# Antibody mutations against a RelE/StbE family toxin

The starting design is an antibody Fv docked on a largely helical face of a RelE/StbE family addiction module toxin from Coriobacteriia. Every structure and binding outcome here comes from computation rather than experiment.

Target: MSVYELVFTRGAQSEYAALDGSVRNMVDKGLARLRVRPDEIGKQLSGPLASCRELKFRADGLRVIYRIRNGQVCIVDILAIGQRDRGKVFTDAQRRL

Starting design: VH: QVQLVQSGAEVKKPGASVKVSCKASGYTFTDYVMHWVRQAPGQGLEWMGRINPKNGNTKYAPRLQDRVTMTRDTSTSTVYMELSSLRSEDTAVYYCARNLDVAENYWGQGTTVTVSS VL: DVVMTQSPLSLPVTLGQPASISCKSSQSLVPGSGIIHLNWFQQRPGQSPRRLIYWLSNRDSGVPDRFSGSGSGTDFTLKISRVEAEDVGVYYCMQSRQNPFTFGQGTRLEIK

Predicted structure:
Amino acid sequence: MSVYELVFTRGAQSEYAALDGSVRNMVDKGLARLRVRPDEIGKQLSGPLASCRELKFRADGLRVIYRIRNGQVCIVDILAIGQRDRGKVFTDAQRRL
Amino acid sequence: QVQLVQSGAEVKKPGASVKVSCKASGYTFTDYVMHWVRQAPGQGLEWMGRINPKNGNTKYAPRLQDRVTMTRDTSTSTVYMELSSLRSEDTAVYYCARNLDVAENYWGQGTTVTVSS
Amino acid sequence: DVVMTQSPLSLPVTLGQPASISCKSSQSLVPGSGIIHLNWFQQRPGQSPRRLIYWLSNRDSGVPDRFSGSGSGTDFTLKISRVEAEDVGVYYCMQSRQNPFTFGQGTRLEIK
């Protein structure tokens, strides 16, 4: 079973740092799952983000937008973390591709 | 370029309060968490807490929780740390710092607070 | 609180030689995400602290590649491959796994 390295964009790092402690713990658990089964747990996106997936956190409406890169090193790019506030998290992720 | 400029040195009596400011420039103020860290003379670093300037949410170190208040003013891109019921052991240099645990860390120049009877 | 214990507290080093600073945490800093919440700071004489490394091994911009961080679980190391005169100062590890964030006691690096 492959273990993926998580690589955050600078924007995603800032968004992660701003999370409240309990939300951050929830996101950390989701990120741990992405390291093992990134293609099984998120939903594939469409359109300009067709190369990306989203992981939803039901209780908070929060999304992690990510992209899987398979090569000699298995990598998950964490592109954006944020609420589904009128599509802002998706616009941010697209800008960071 | 990113700058964090703090207010000047303070001399206080025990039991008083002090409010230190940290004015940010060179970046989008509301995008980054601001921390406060203090250093007593000849001692190490102590984390005091943090504020999210986007919404004003705070987390404080439990030992200081009853005495510390952090606020911000988004119109002036300034965070404030107020410490009440001062004791001699609160004598320290007080720093604001942008991000401690993710990329793009910056520190203010420090504010010396001296508490003496 | 997570207690961070550094060793040595005083580290005299010959210019050009390697240096190694140990930091131990009282609890694991690994939440399973692969993010290891261990950070290293440097404070030169008379200056504000500056961060060198975040999340175990990520160097901040402008930090020379002679600085590297490693470790696992509760045991962490900052290495300087070749000490230079500008490296004089106090080095702190810090955990950011849980509140309150806590620093080690500091390691004073000096050129002997």

H: and L: mark the binder's heavy and light chains, each numbered sequentially; unprefixed residues belong to the target.

In CDR-H3, H:D101 and H:E104 form salt bridges with R24 and R10, H:V102 lies against Q13 and A17, and the H:A103 backbone hydrogen-bonds to Q13. The other heavy loops cover S14 and A17 through L19. L:I35, L:H37 and L:W55 gather around the aromatic F8/Y16 patch, while L:S33 meets D28 and L31.

Each trial mutates the reference, the best design so far.

## Trial 1: H:A103S + L:G32A

Problem: Does this pair tend to improve or spoil binding?

Solution: Neither, by prediction, so the reference stays. Serine adds a second hydrogen bond to Q13, while L:A32, like the glycine, only grazes the target.

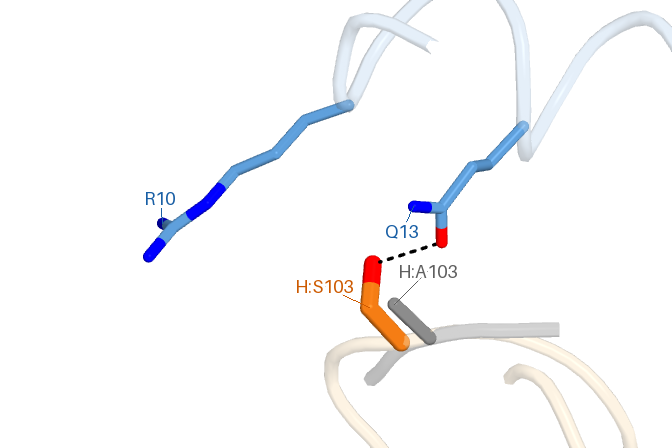
H:A103S beside R10 and Q13, with the old side chain gray, the new one orange and target residues blue. Each close-up shows one of several predicted models, with close polar atoms joined by dashes; some don't hold up in repeat predictions, and the text doesn't count them.

## Trial 2: H:A103D + L:I35L

Problem: How would these mutations change the interaction?

Solution: They are predicted to weaken it greatly, leaving no reliable pose. Aspartate brings charge beside Q13, and leucine reshapes the contact with F8 and Y16; either could be responsible.

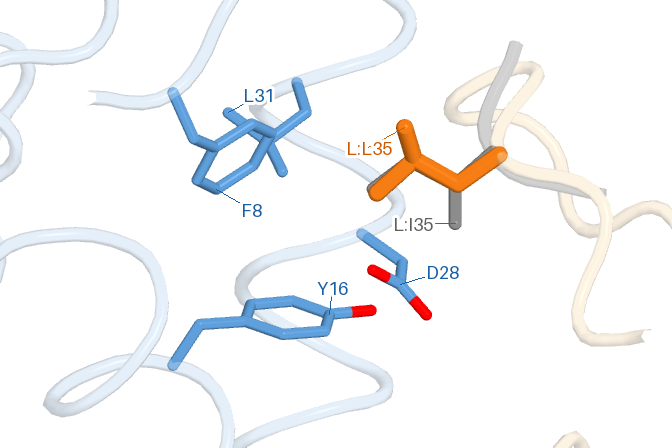
L:I35L with F8, Y16, D28 and L31.

## Trial 3: H:D101W + H:V102N + L:Y54N + L:R97L

Problem: Does this variant outperform the reference?

Solution: No, it underperforms badly in the model, and its placement is uncertain. Losing the R24 salt bridge and valine's nonpolar contact with Q13 and A17 may matter, though the peripheral light-chain mutations could contribute.

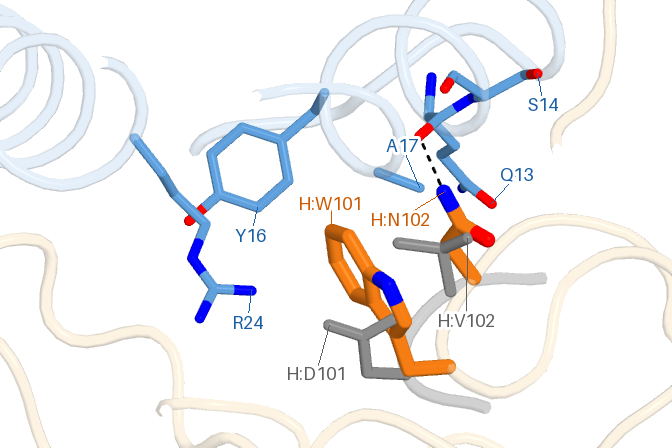
H:V102N and H:D101W near Q13, A17 and R24.

## Trial 4: H:N52M + H:E104W + L:H37Y + L:R97S

Problem: Would this variant lose its grip?

Solution: Yes, its predicted grip loosens sharply, with no dependable pose. Tryptophan cannot keep the R10 salt bridge, and tyrosine may crowd Y16, but the four effects cannot be separated.

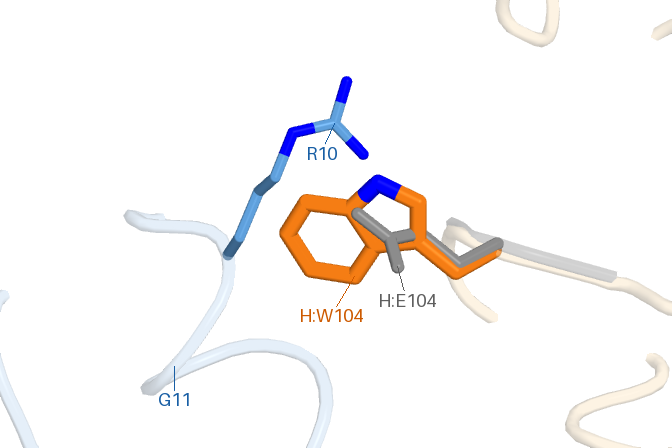
H:E104W laid onto the reference pose, near R10 and G11.

## Trial 5: L:S33L + L:F101E

Problem: Would this pair make the binder better?

Solution: Probably not; it looks far worse and cannot be docked confidently. Leucine adds bulk against D28 and L31, while glutamate replaces an aromatic ring that brushed R24. Either might disturb the fit.

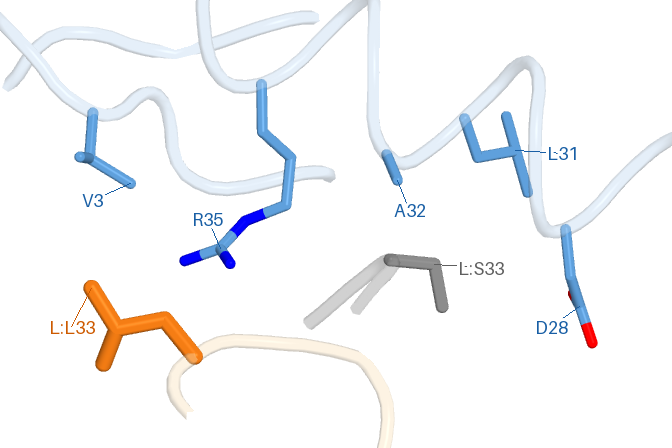
L:S33L laid onto the reference pose, near D28, L31, A32 and R35.

## Trial 6: L:S33G

Problem: Does glycine here improve or spoil binding?

Solution: It severely spoils predicted binding, and no convincing pose emerges. Removing the side chain that rested on D28 and L31 probably costs packing and may loosen CDR-L1.

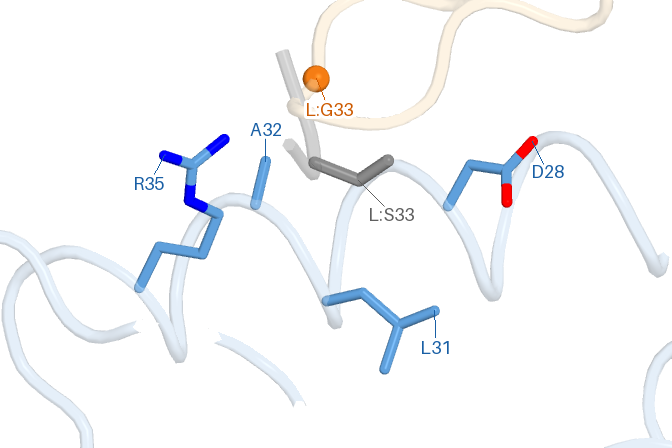
L:S33G with D28, L31, A32 and R35.

## Trial 7: H:A103E

Problem: How would glutamate here change the interaction?

Solution: It is predicted to weaken it greatly. Alanine's backbone bonded to Q13, whereas the variant has no trustworthy pose. A long acidic side chain seems to fit poorly here, despite the nearby R10.

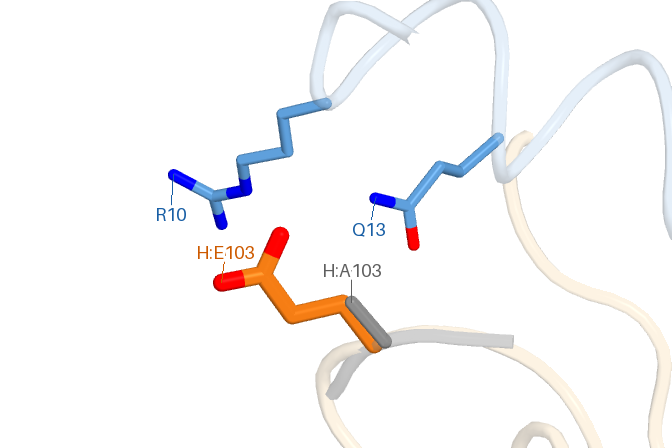
H:A103E beside R10 and Q13.

## Trial 8: H:V33I + L:G32D

Problem: Is it fair to say this variant outperforms the reference?

Solution: Yes, by prediction, and both mutations carry forward. Isoleucine keeps the A18 contact, and aspartate settles against K29, where opposite charges may help. L:S33 gains hydrogen bonds to D28, and L:N99 one to D20. Meanwhile, H:D101 loses its R24 bridge, H:Y32 its S14 contact and H:R50 its bond to L19. This trial cannot divide the credit.

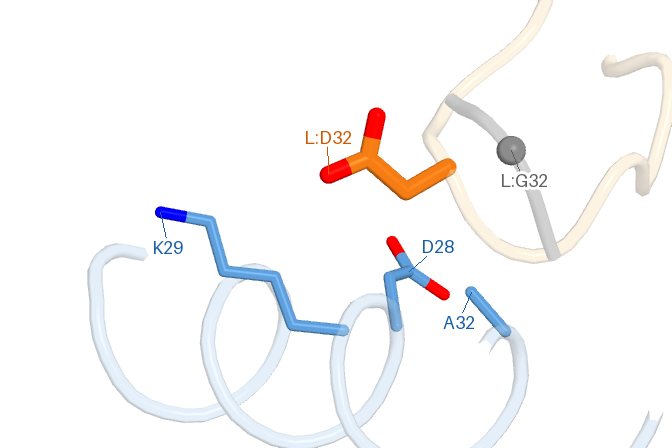
L:G32D with D28, K29 and A32.

## Trial 9: L:P31A

Problem: Would this variant lose its grip?

Solution: No, its modelled grip tightens, making it the reference. Alanine touches D28 less than proline did, but L:D32 now leans on D28, while L:S33 loses its backbone bond there. Removing the rigid ring may let the loop resettle.

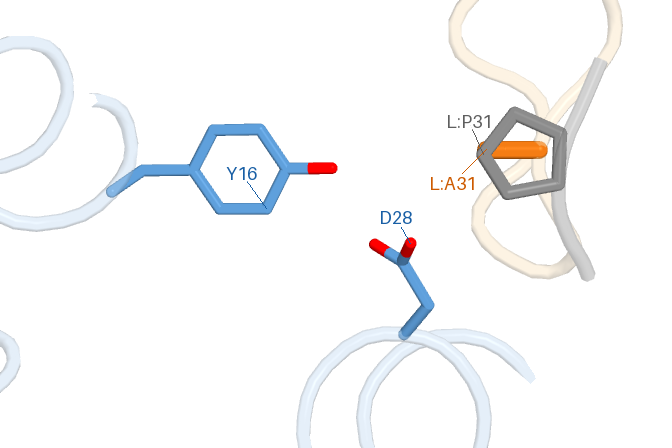
L:P31A near Y16 and D28.

## Trial 10: H:D101T

Problem: Would threonine here make the binder better?

Solution: Probably yes, the model says, and it is kept. Both residues merely skim A17, but H:A103 now contacts R10, the L:R97 backbone bonds to R24, and L:S33 regains its backbone bond to D28. With its salt bridge already gone, aspartate's charge may have been a burden.

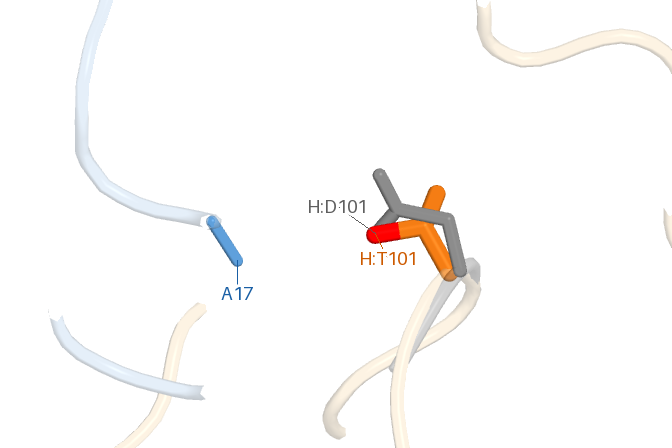
H:D101T beside A17.

## Trial 11: L:D32E

Problem: Does the longer acid improve or spoil binding?

Solution: Seemingly neither in the model, so aspartate stays. Glutamate also lies against D28 and K29, which may explain the tie, although an H:K59 salt bridge to D20 and the L:S33 backbone bond disappear.

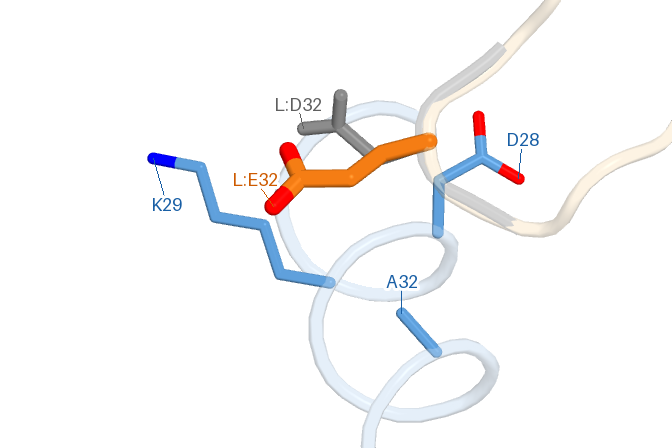
L:D32E with D28, K29 and A32.

## Trial 12: L:I35F

Problem: How would phenylalanine change the interaction?

Solution: It is expected to weaken it drastically, leaving the pose unresolved. Isoleucine nestled against F8 and Y16, where a rigid ring probably lacks room.

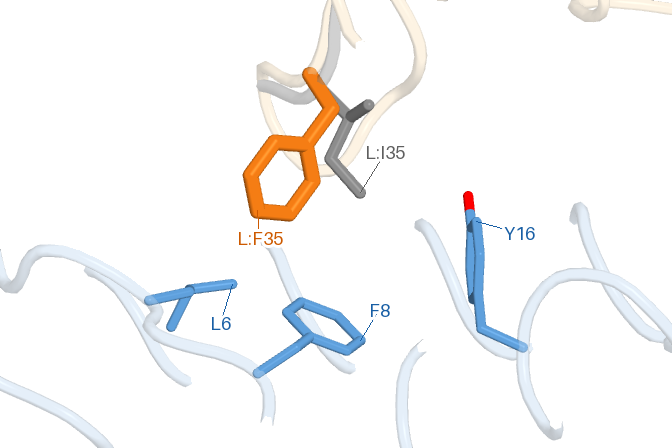
L:I35F with L6, F8 and Y16.

## Trial 13: H:D31S + H:N52Y + H:A103S + H:E104D

Problem: Does this combination outperform the reference?

Solution: It does in the prediction, and all four carry forward. Tyrosine covers A18, which asparagine hardly reached, and H:S103 adds a hydrogen bond to Q13. H:D104 preserves the R10 bridge, though both CDR-H3 positions stop packing against R10. H:S31 remains marginal at S14. Elsewhere, H:I33 reaches A17, while H:R50 loses its A17 bond and H:K59 its D20 contact. No single mutation can claim the gain.

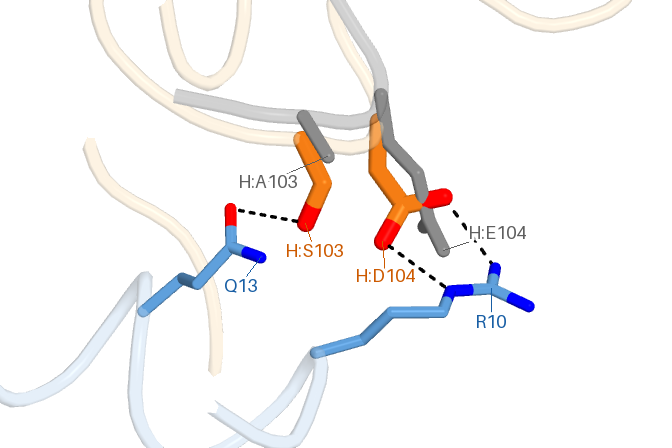
H:A103S and H:E104D beside R10 and Q13.

## Trial 14: L:S33K

Problem: Would this variant lose its grip?

Solution: Yes, its computed grip loosens dramatically, with no credible pose. Serine bonded to D28 and fitted against L31. Lysine could attract D28 but is probably too long for the space.

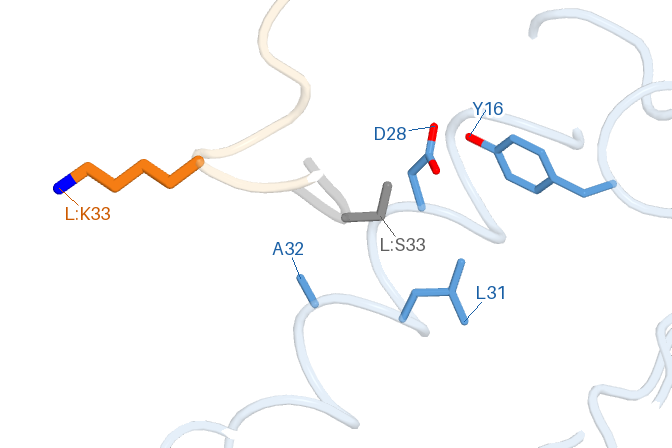
L:S33K laid onto the reference pose, near Y16, D28, L31 and A32.

## Trial 15: H:K54D

Problem: Would reversing this charge make the binder better?

Solution: Probably not; the prediction looks unchanged, so lysine stays. Aspartate removes a positive charge near K88 but finds no lasting partner. New light-chain contacts with Y16, R24 and D28 bring no net gain, which the contacts alone do not explain.

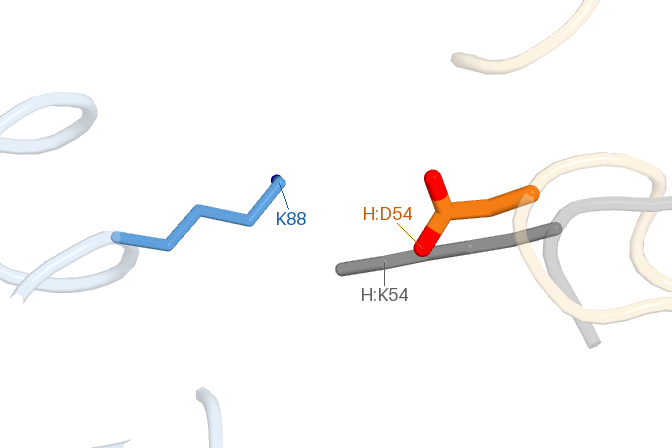
H:K54D near K88.

## Trial 16: L:S33N

Problem: Does asparagine tend to improve or spoil binding?

Solution: It tends to spoil predicted binding, so serine stays. Asparagine keeps the D28 bond and L31 contact and adds a bond to Y16, but no longer packs against D28. Close fit may outweigh an extra hydrogen bond.

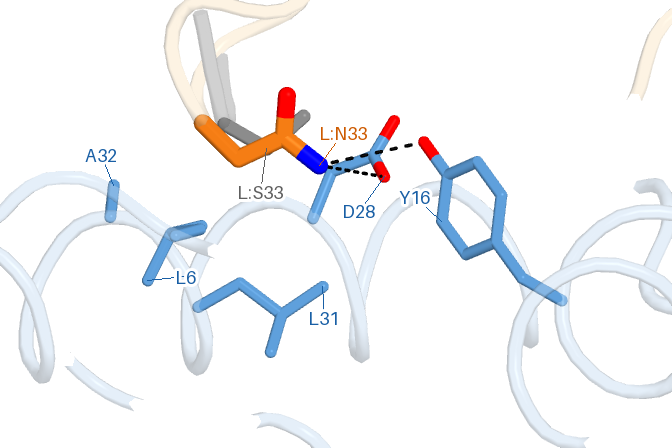
L:S33N with Y16, D28 and L31.

## Trial 17: L:D32G

Problem: How would restoring glycine change the interaction?

Solution: It is predicted to weaken it, so aspartate stays. Packing against D28 and K29 fades, and L:S33 loses its D28 hydrogen bond. Aspartate seems both to make contact and to position its neighbour.

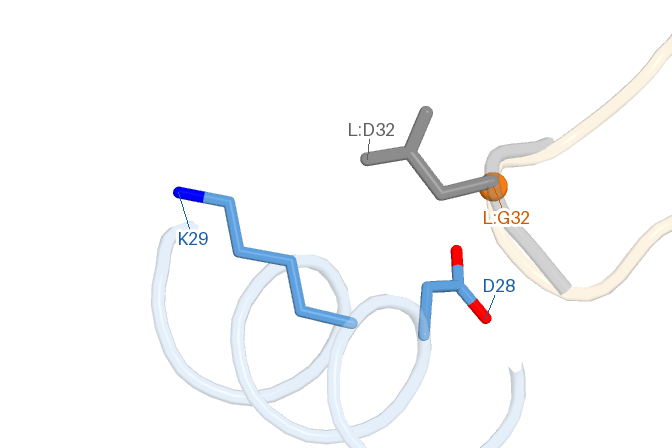
L:D32G beside D28 and K29.

## The final design

The best design comes from trial 13 and is predicted to bind far better than the start. It carries H:D31S + H:V33I + H:N52Y + H:D101T + H:A103S + H:E104D + L:P31A + L:G32D.

Final sequence: VH: QVQLVQSGAEVKKPGASVKVSCKASGYTFTSYIMHWVRQAPGQGLEWMGRIYPKNGNTKYAPRLQDRVTMTRDTSTSTVYMELSSLRSEDTAVYYCARNLTVSDNYWGQGTTVTVSS VL: DVVMTQSPLSLPVTLGQPASISCKSSQSLVADSGIIHLNWFQQRPGQSPRRLIYWLSNRDSGVPDRFSGSGSGTDFTLKISRVEAEDVGVYYCMQSRQNPFTFGQGTRLEIK

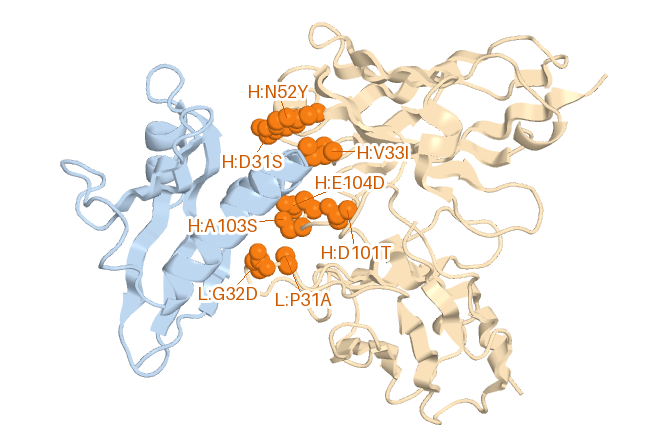
The final complex, with the target pale blue, the binder pale orange and side chains differing from the start as orange spheres.

## What this target wants

In CDR-L1, the predictions favor alanine over proline at L:31, either acid at L:32 against D28 and K29, and a small, hydrogen-bonding serine at L:33. The F8/Y16 patch is best served by isoleucine at L:35, alongside L:H37 and L:W55.

On the heavy chain, they favor threonine over aspartate at H:101 and a small residue at H:103 beside Q13. The best models also have an acid at H:104 facing R10, with H:I33, H:Y52 and H:V102 covering the nonpolar A17/A18 surface, although none of these four was varied alone.

The predictions argue against glycine at L:32, glycine or larger side chains than serine at L:33, phenylalanine at L:35 and glutamate at H:103. An extra hydrogen bond or a nearby opposite charge does not guarantee a gain; shape appears to come first.